Designing a nanobody against ribosomal protein L7ae

The target is 50S ribosomal protein L7ae, a member of a family of RNA-binding proteins. The site spans helices, strands and loops, and mixes charged side chains with tyrosines and aliphatic residues.

Target sequence: MNKILSILGLCMKAGLLSAGDASAENAIKSQNAKLVIVADDASANTKKKFYNSCEFYKVKIVYYGNKEELGKAVGKAERSVMAVCDDGFTKKLEGLLEA

Starting nanobody sequence: QVQLVESGGGLVQPGGSLRLSCVASGFTLSSSSNYVMGWFRQAPGKEREGLSRIDIGILGITSYSDSVKGRFTISRDNAKNTVYLQMNSLKPEDTAVYYCARRHVLRRRDSDYDYWGQGTQVTVSS

The two are predicted to dock like this:
């Protein structure tokens, strides 16, 4: 498991990750989401939905990994989308994602 | 290492067209890319101006500055690892050195473009 996936697992354990379509959407609309991660193999509709929501609510969005590995990293079934709801975790993840 | 190489510049009459190319190496233009490619220009004595950008990811979303909207079109060919700028209805005020550049999607400022091409001269003159 690489460092990004490990940090997502820690973020989930800390209660600061909204994993799943509905949970991530609610976090974006309530301004709790600081960074949205979308699986590379998410459907075109899912990608469009979250791109549009993140643009409207001014939330950073990035593509990473696949549904299976994202879900596994957070102790869940496949997950297309997750929202990081903490500035500290976001800063760490952004550094790794930009590398 | 990341490199960007522009080509397709030259001398053209007002009203004419040019197509600029930006060939990328050291990274791949793909549906899983988190990069934004942009076209910029700089005329003598002026500040560098952002013209257009394309999100390289799956949606391929484009945007344009007001000065070029409707006349310029950004596009890409992932198989050739190339970004294009089609420039139509060229005017003398479009005369400049044109640059392509790359930034990460998580960085949103023009100052956040971290890789630049060498530039290609476009001159629009009678």
């Amino acid at each position: 498991m690489n460092k990004i996936l490990s940090i997502l697992g820690l973020c989930m354990k800390a209660g600061l990750l909204s994993a799943g379509d509905a949970s991530a959407e609610n976090a974006i609309k309530s301004q709790n989401a600081k960074l949205v991660i979308v699986a590379d193999d998410a459907s075109a509709n899912t990608k469009k939905k979250f791109y549009n929501s993140c643009e409207f609510y001014k939330v950073k969005i990035v593509y990473y990994g696949n549904k299976e590995e994202l879900g596994k990293a957070v102790g869940k079934a496949e997950r297309s989308v997750m929202a990081v709801c903490d500035d500290g975790f976001t800063k760490k993840l952004e550094g790794l994602l930009e590398a | 290492q990341v490199q960007l190489v522009e080509s397709g510049g030259g001398l053209v009459q007002p009203g004419g067209s040019l197509r600029l190319s930006c060939v990328a190496s050291g990274f791949t233009l793909s549906s899983s890319s988190n990069y934004v490619m942009g076209w910029f220009r700089q005329a003598p004595g002026k500040e560098r101006e952002g013209l257009s950008r394309i999100d390289i990811g799956i949606l391929g979303i484009t945007s344009y500055s007001d000065s070029v909207k409707g006349r310029f079109t950004i596009s890409r060919d992932n198989a050739k690892n190339t970004v294009y700028l089609q420039m139509n209805s060229l005017k003398p005020e479009d005369t400049a050195v044109y640059y392509c550049a790359r930034r990460h999607v998580l960085r949103r400022r023009d100052s956040d473009y971290d890789y630049w091409g060498q530039g290609t001269q476009v001159t629009v003159s009678s």

All structures and binding outcomes here are predictions, with no experimental measurements behind them. Numbering runs sequentially along each chain and follows no antibody scheme.

At the start, the binder's CDR1 loop lies against target Asp40, Val62 and Tyr63. CDR2 meets target Lys47, Lys48 and Tyr51, all helical, while CDR3 reaches target Glu55, Lys60, Glu94, Leu97 and Glu98. Every mutation is in the binder, and each variant is built from and compared with the best design so far, called the reference.

1. The first variant has serine in place of Leu29, which has no stable target contact, and proline in place of Leu59, which rests on target Lys48 and Tyr51. Swapped into the reference, the pair leaves predicted binding about the same and is not kept. Pro59 only grazes target Lys48, while binder Arg108 gains a hydrogen bond to the backbone of target Val59. The leucine's packing seems dispensable, or its loss is offset.

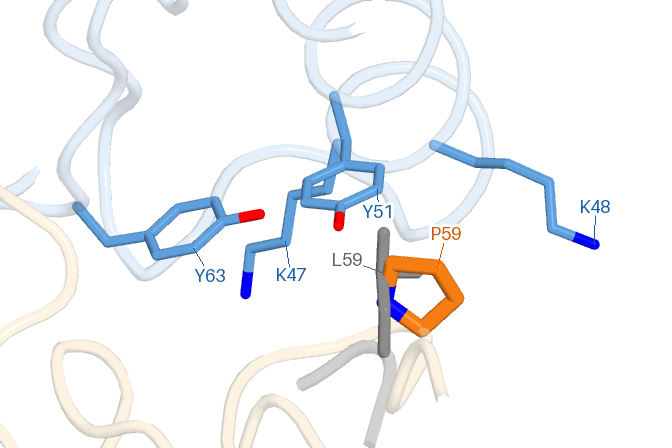
Proline (orange) in place of binder Leu59 (gray), with target Lys47, Lys48, Tyr51 and Tyr63 in blue. Here and below, any dashes link polar atoms that lie close in one sampled model; only those that persist from model to model count as bonds in the text.

2. Phenylalanine goes in place of both Asn34 and Ile58. Asn34 lies against target Val62 and Tyr63 and hydrogen-bonds to the latter's backbone, while Ile58 touches target Lys47. With these mutations, affinity is expected to fall sharply, and the reference stands. The variant cannot be placed reliably on the target. Phenylalanine cannot reproduce the amide's hydrogen bonding, although added bulk at either position could also be responsible.

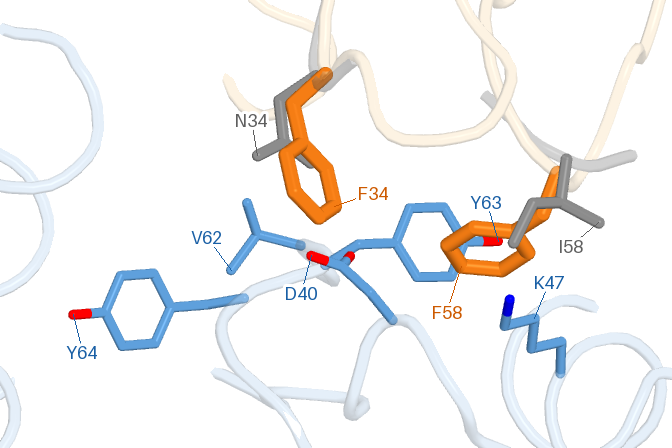
Phenylalanine in place of binder Asn34 and Ile58, overlaid on the reference pose, with target Lys47, Val62 and Tyr63.

3. Next come tryptophan in place of Ile58, beside target Lys47, and tyrosine in place of Leu106, which sits against target Lys60, Glu94 and Glu98. Under these mutations, predicted affinity moves far downward. No convincing complex emerges. The rings may crowd spaces that suit smaller side chains, but their effects cannot be separated.

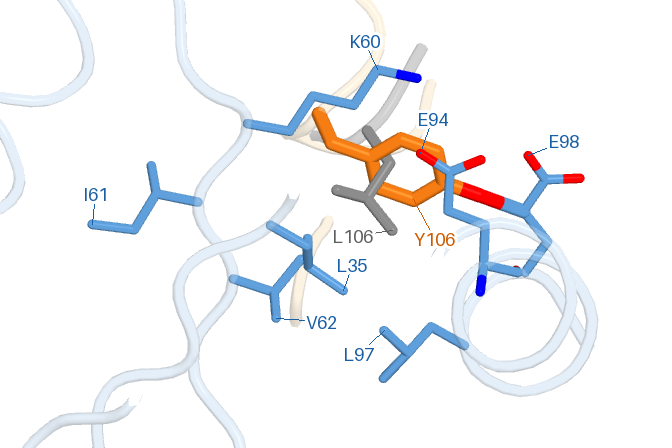
Tyrosine in place of binder Leu106, with target Lys60, Val62, Glu94 and Glu98.

4. This variant puts tyrosine in place of Leu59, which contacts target Lys48 and Tyr51, and aspartate in place of Leu106, which contacts target Lys60, Glu94 and Glu98. The predicted effect on binding is strongly unfavorable. The bound arrangement is uncertain, but a carboxylate brought close to the target's glutamates would plausibly be repelled.

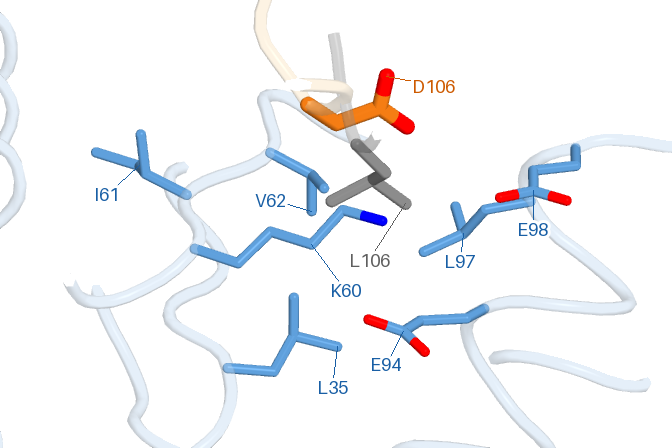
Aspartate in place of binder Leu106, with target Lys60, Glu94 and Glu98.

5. Arginine in place of Asn34 changes the partner of the target Tyr63 backbone, and valine in place of Leu106 changes the side chain against target Lys60, Glu94 and Glu98. Introduced into the reference, they severely impair computed binding. There is no dependable structure to inspect. Arginine may be too long for the backbone bond, and valine too short to pack as leucine does.

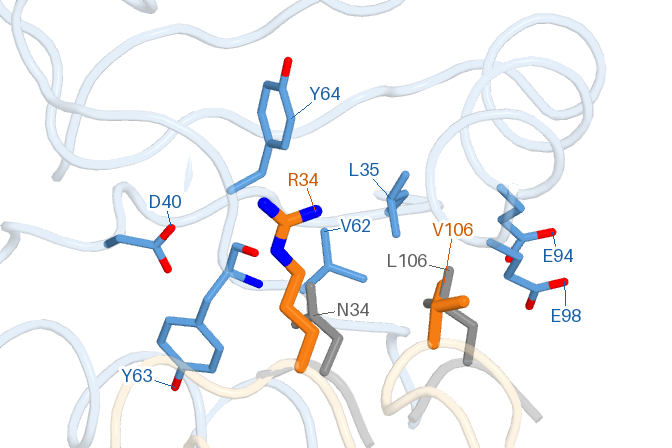
Valine in place of binder Leu106 and arginine in place of Asn34, with target Val62, Tyr63, Glu94 and Glu98.

6. Here leucine stands in place of Asn34, serine in place of Arg107 and tyrosine in place of Arg108. The asparagine bonds to the target Tyr63 backbone, and the arginines form salt bridges with target Glu98 and Glu55, respectively. With all three changed, affinity is expected to decrease greatly. The binder finds no clear placement, perhaps because the new side chains can supply neither the amide's bond nor the charge pairing.

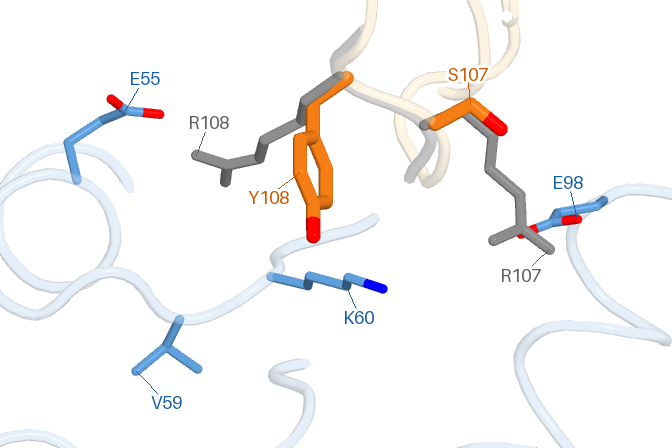
Serine in place of binder Arg107 and tyrosine in place of Arg108, overlaid on the reference pose, with target Glu55, Lys60 and Glu98.

7. The mutations are aspartate in place of Asn34, on target Val62 and Tyr63; proline in place of Asp55, which brushes target Tyr51; and alanine in place of Arg107, paired with target Glu98. Under this combination, modelled affinity drops steeply, and the complex is unresolved. Aspartate resembles asparagine in shape, but its charged side chain cannot donate a hydrogen bond. That may matter, as may a proline-distorted CDR2 or the missing salt bridge.

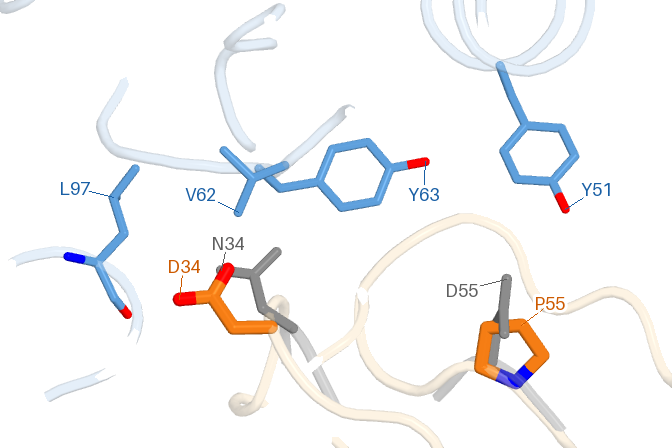
Aspartate in place of binder Asn34 and proline in place of Asp55, overlaid on the reference pose, with target Tyr51, Val62 and Tyr63.

8. Glutamine goes in place of Ser33, which skims target Tyr63, and isoleucine in place of Val105, which just reaches target Ile61 and Val62. The computed effect on binding is favorable, and this variant becomes the reference. Gln33 hydrogen-bonds to target Asp40 and Lys47 and leans on target Tyr63, while Ile105 packs against target Tyr51, Val62 and Tyr63. Binder Ser32 loses target Asp40, and binder Leu106 loses target Lys60. Both longer side chains appear to close gaps, so either could account for the gain.

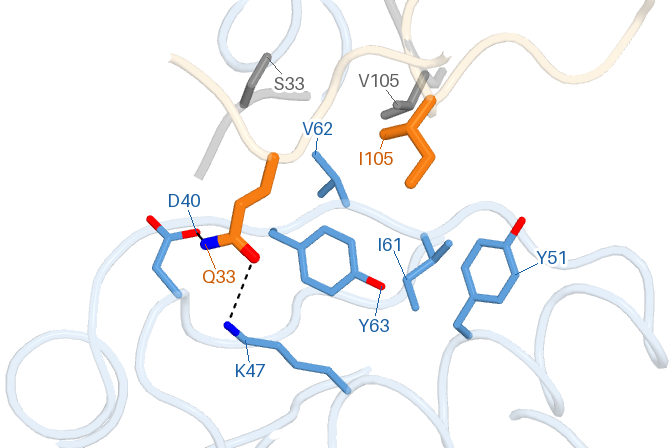
Isoleucine in place of binder Val105 and glutamine in place of Ser33, with target Asp40, Lys47, Tyr51, Val62 and Tyr63.

9. Leucine in place of Gln33, the partner of target Asp40 and Lys47, comes with arginine in place of both Asn34, bonded to the target Tyr63 backbone, and Leu59, now against target Ala44 and Lys48. Swapped into the reference, these greatly weaken predicted binding. No trustworthy pose results. Lost CDR1 hydrogen bonds are one possible cause, and positive charge near the target's lysines is another.

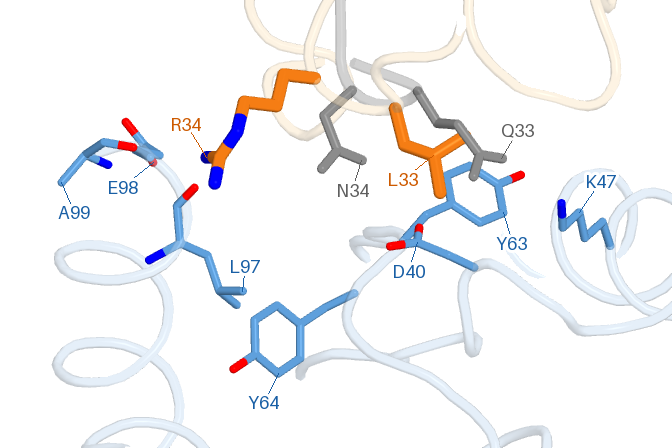
Leucine in place of binder Gln33 and arginine in place of Asn34, overlaid on the reference pose, with target Asp40, Lys47 and Tyr63.

10. This variant has leucine in place of Gln33, bonded to target Asp40 and Lys47; glutamine in place of Ile58, which grazes target Lys47; and tyrosine in place of Leu106, against target Val62, Glu94 and Glu98. In this event, affinity is predicted to decrease sharply. Leu33 packs against target Lys47 and Tyr63 without hydrogen bonds, and Gln58 holds no lasting contact. Tyr106 touches target Lys60 and Val62 and bonds to target Glu98, but binder His104 stops packing on that glutamate, and binder Leu59 shifts to target Tyr63. The new contacts, including bonds from binder Arg108 to the target backbone, apparently fail to make up for those lost.

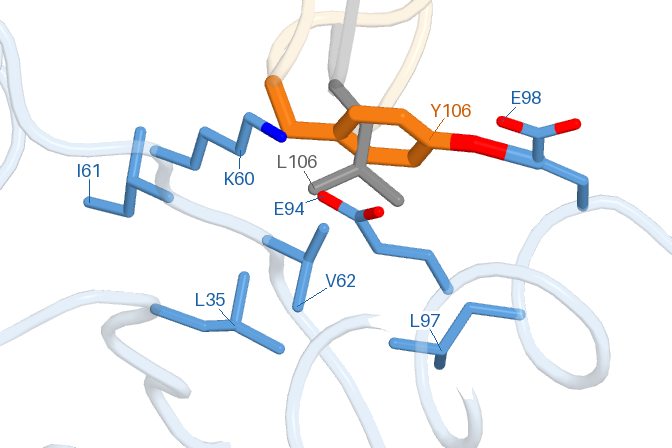
Tyrosine in place of binder Leu106, with target Lys60, Val62, Glu94 and Glu98.

11. Lysine goes in place of Arg53 in CDR2, and asparagine in place of Asp114 in CDR3. Neither original residue touches the target consistently. Under these mutations, predicted affinity moves upward, and both are carried forward. Lys53 forms a salt bridge with target Glu55, Asn114 stays out of contact, and binder Arg107 gains packing against target Glu98. The bridge is a plausible explanation, although removing the aspartate's charge could also contribute.

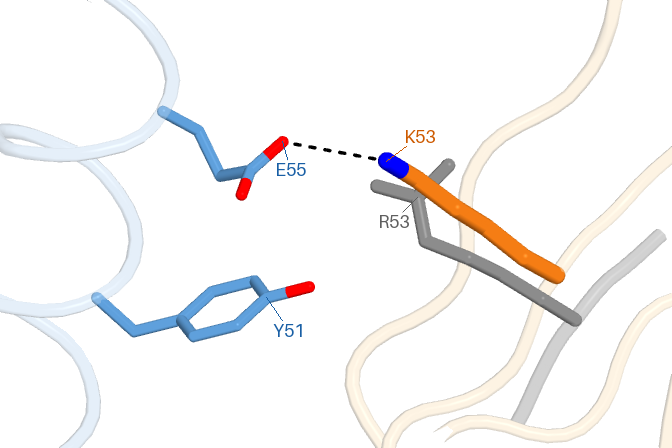
Lysine in place of binder Arg53, with target Tyr51 and Glu55.

12. Valine in place of Asn34, still bonded to the target Tyr63 backbone, accompanies glutamate in place of Leu59, which lies on target Ala44, Lys47 and Lys48. The modelled effect on binding is highly unfavorable, with no well-defined complex. Glutamate might seem a natural partner for the lysines, but any attraction is presumably outweighed by losing the asparagine's bond or the leucine's packing.

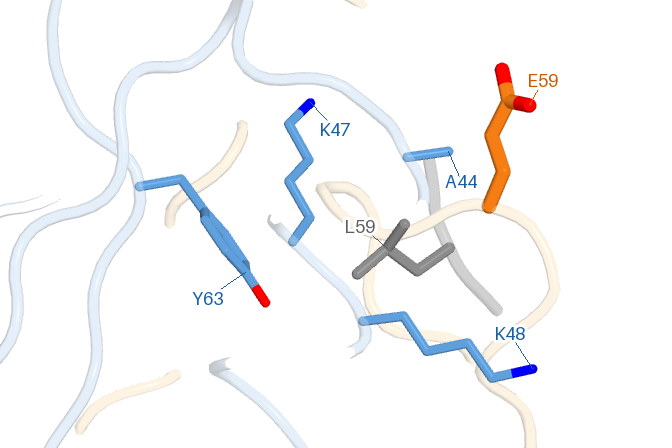
Glutamate in place of binder Leu59, with target Ala44, Lys47 and Lys48.

13. Tyrosine goes in place of Gln33, which in this reference only brushes target Asp40 and Tyr63, and threonine in place of Ile58, against target Lys47. Introduced into the reference, the pair boosts predicted binding and is retained. Tyr33 packs against target Asp40 and Tyr63, and Thr58 against target Tyr51 and Tyr63. Binder Lys53 and Asp55 gain hydrogen bonds to target Tyr51, while binder Leu59 leaves target Lys47. A closer fit around the target's tyrosines may underlie the improvement.

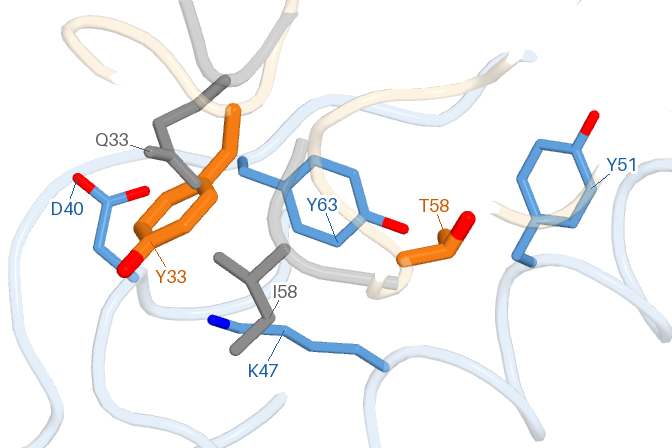
Tyrosine in place of binder Gln33 and threonine in place of Ile58, with target Asp40, Lys47, Tyr51 and Tyr63.

14. Glutamine returns in place of Tyr33, which rests on target Asp40 and Tyr63, with glutamate in place of Asp112, which has no regular target partner. With these mutations, affinity is expected to stay about level, and the reference is unchanged. Gln33 bonds to target Lys47 and packs against target Tyr63. Binder Lys53 regains its bridge to target Glu55, while the newly acquired contacts with target Tyr51 disappear. This looks like an even trade.

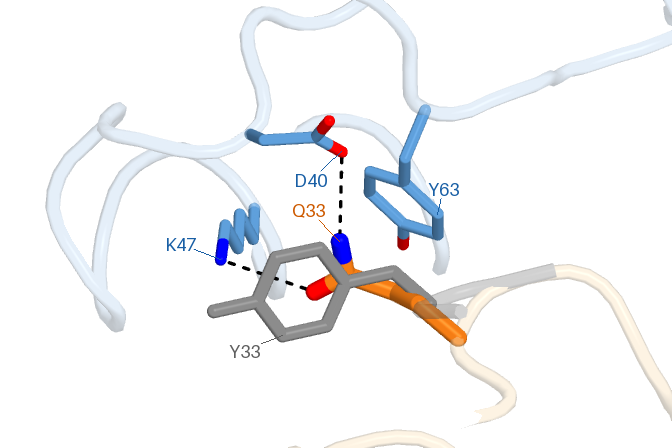
Glutamine in place of binder Tyr33, with target Asp40, Lys47 and Tyr63.

15. The variant carries lysine in place of Tyr33, against target Asp40 and Tyr63; valine in place of Asn34, bonded to the target Tyr63 backbone; and tyrosine in place of Arg108, which engages target Glu55 and the backbone of target Val59. Under this set, computed affinity moves far downward. No binding mode can be assigned with confidence. Losing the polar contacts of binder Asn34 and Arg108 is a reasonable explanation, though the lysine may share the blame.

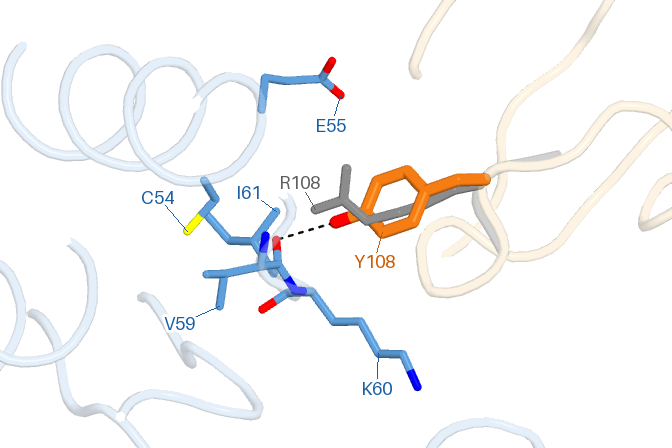
Tyrosine in place of binder Arg108, with target Glu55, Val59 and Lys60.

16. Glutamine goes in place of Tyr33, on target Asp40 and Tyr63; leucine in place of Ile56, which lacks a stable contact; and phenylalanine in place of binder Ile61, on target Lys48 and Tyr51. The predicted effect on binding is favorable, giving a new reference. Phe61 keeps the isoleucine's partners and adds target Lys47, Gln33 bonds to target Asp40, and Leu56 remains unengaged. Binder Lys53 and Asp55 switch their polar contacts from target Tyr51 to target Glu55 and Tyr63, respectively. The broad ring may cover the tyrosine and the lysines' hydrocarbon stems better, but its contribution is not isolated.

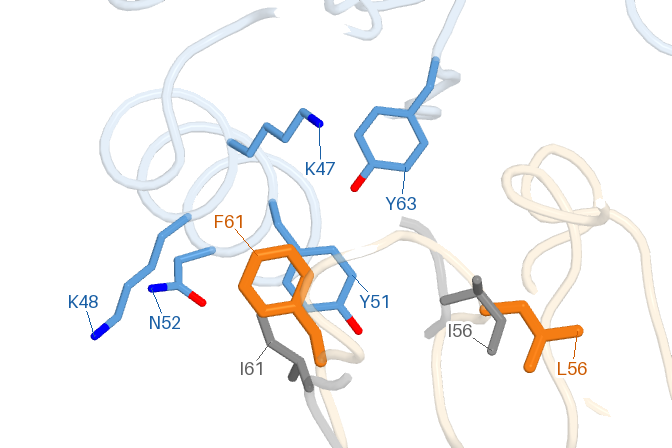
Phenylalanine in place of binder Ile61 and leucine in place of Ile56, with target Lys47, Lys48 and Tyr51.

17. Arginine goes in place of Lys53, and tyrosine in place of Arg108. Both old residues form salt bridges with target Glu55, and Arg108 also lies along target Lys58 and Lys60. Swapped into the reference, the pair impairs modelled binding and is dropped. Arg53 keeps its bridge, so that contact does not require lysine. Tyr108 retains only target Lys60, and some CDR1 and CDR2 contacts also lapse. The lost charge at binder position 108 seems the likelier cause.

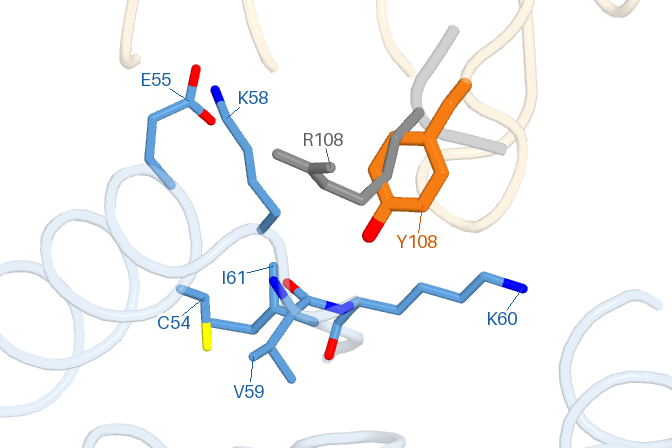
Tyrosine in place of binder Arg108, with target Glu55, Lys58 and Lys60.

18. Phenylalanine in place of Asn34, on target Val62 and Tyr63, joins aspartate in place of Leu106, on target Val62, Glu94 and Glu98, and leucine in place of Arg107, bridged to target Glu98. With these together, affinity is expected to decrease greatly. The binder's position is left in doubt. CDR3 becomes more negative beside an acidic patch while CDR1 gives up its bonding amide, and either change could be costly.

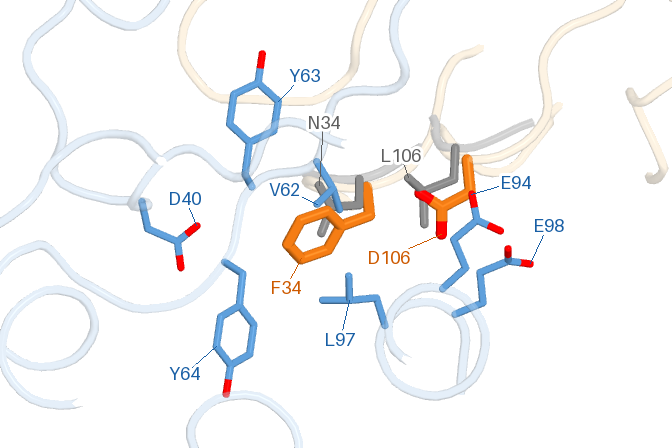
Aspartate in place of binder Leu106 and phenylalanine in place of Asn34, overlaid on the reference pose, with target Val62, Tyr63, Glu94 and Glu98.

19. Isoleucine goes in place of Asp55, which touches target Tyr51 and hydrogen-bonds to target Tyr63, and glutamate in place of Asp112, still without a steady partner. Under these mutations, predicted affinity moves upward, and the variant becomes the reference. Ile55 packs against target Tyr51, Glu112 gains no contact, and binder Leu59 moves from target Ala44 to Tyr63. A nonpolar side chain may suit this aromatic neighborhood enough to offset the lost hydrogen bond. Glu112 also appears in the neutral variant 14, which points toward the isoleucine without proving its role.

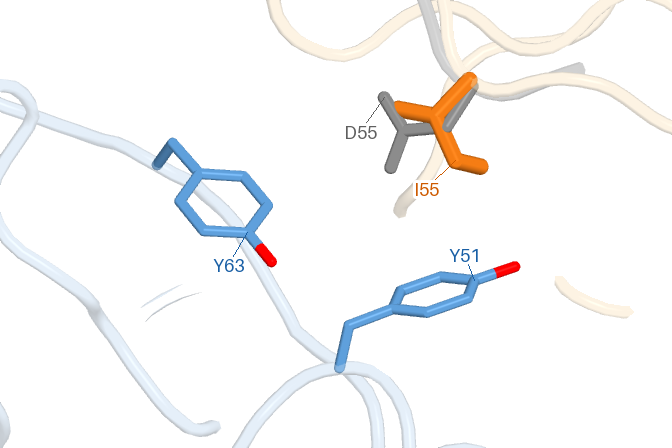
Isoleucine in place of binder Asp55, with target Tyr51 and Tyr63.

Variant 19 is the best design overall, with a confidently modelled interface and far better predicted binding than the start. It carries the new residues Gln33, Lys53, Ile55, Leu56, Thr58, Phe61, Ile105, Glu112 and Asn114.

Final nanobody sequence: QVQLVESGGGLVQPGGSLRLSCVASGFTLSSSQNYVMGWFRQAPGKEREGLSKIILGTLGFTSYSDSVKGRFTISRDNAKNTVYLQMNSLKPEDTAVYYCARRHILRRRDSEYNYWGQGTQVTVSS

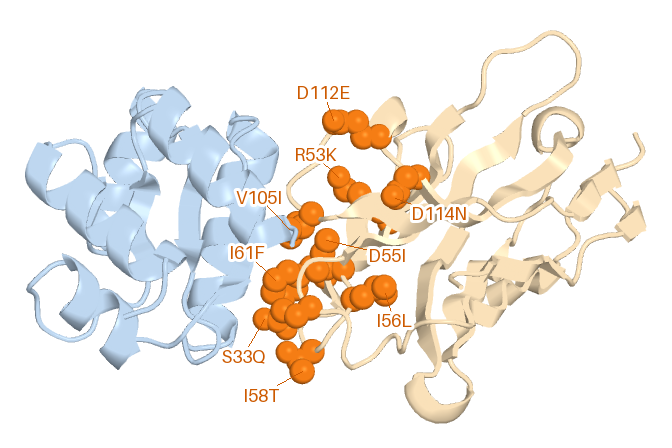
The whole final complex, with the target in pale blue, the binder in pale orange and side chains that differ from the start as orange spheres.

Against this target, the predictions favor a nonpolar center flanked by polar contacts. In CDR2, that means isoleucine at 55 against target Tyr51 and phenylalanine at 61 across target Lys47, Lys48 and Tyr51. Binder Leu59 adds packing but appears less essential. In CDR3, they favor aliphatic side chains, with isoleucine at 105 along the target strand from Ile61 to Tyr63 and leucine at 106 against target Val62 and Glu94.

Around this center, the favored binder keeps asparagine at 34 for the backbone of target Tyr63 and has glutamine or tyrosine at 33 to reach target Asp40 and Tyr63. Positive charges meet the target's acids: binder Lys53 and Arg108 pair with target Glu55, and binder Arg107 with target Glu98.

The predictions disfavor every variant that replaces binder Asn34, Leu106, Arg107 or Arg108, as well as those with a large ring at binder position 58 or a charge at 59. These mutations always come in combinations, so their individual costs remain uncertain. The favored course is to preserve the backbone hydrogen bond and the salt bridges, keep negative charge away from target Glu94 and Glu98, and extend the packing around target Tyr51 and Tyr63.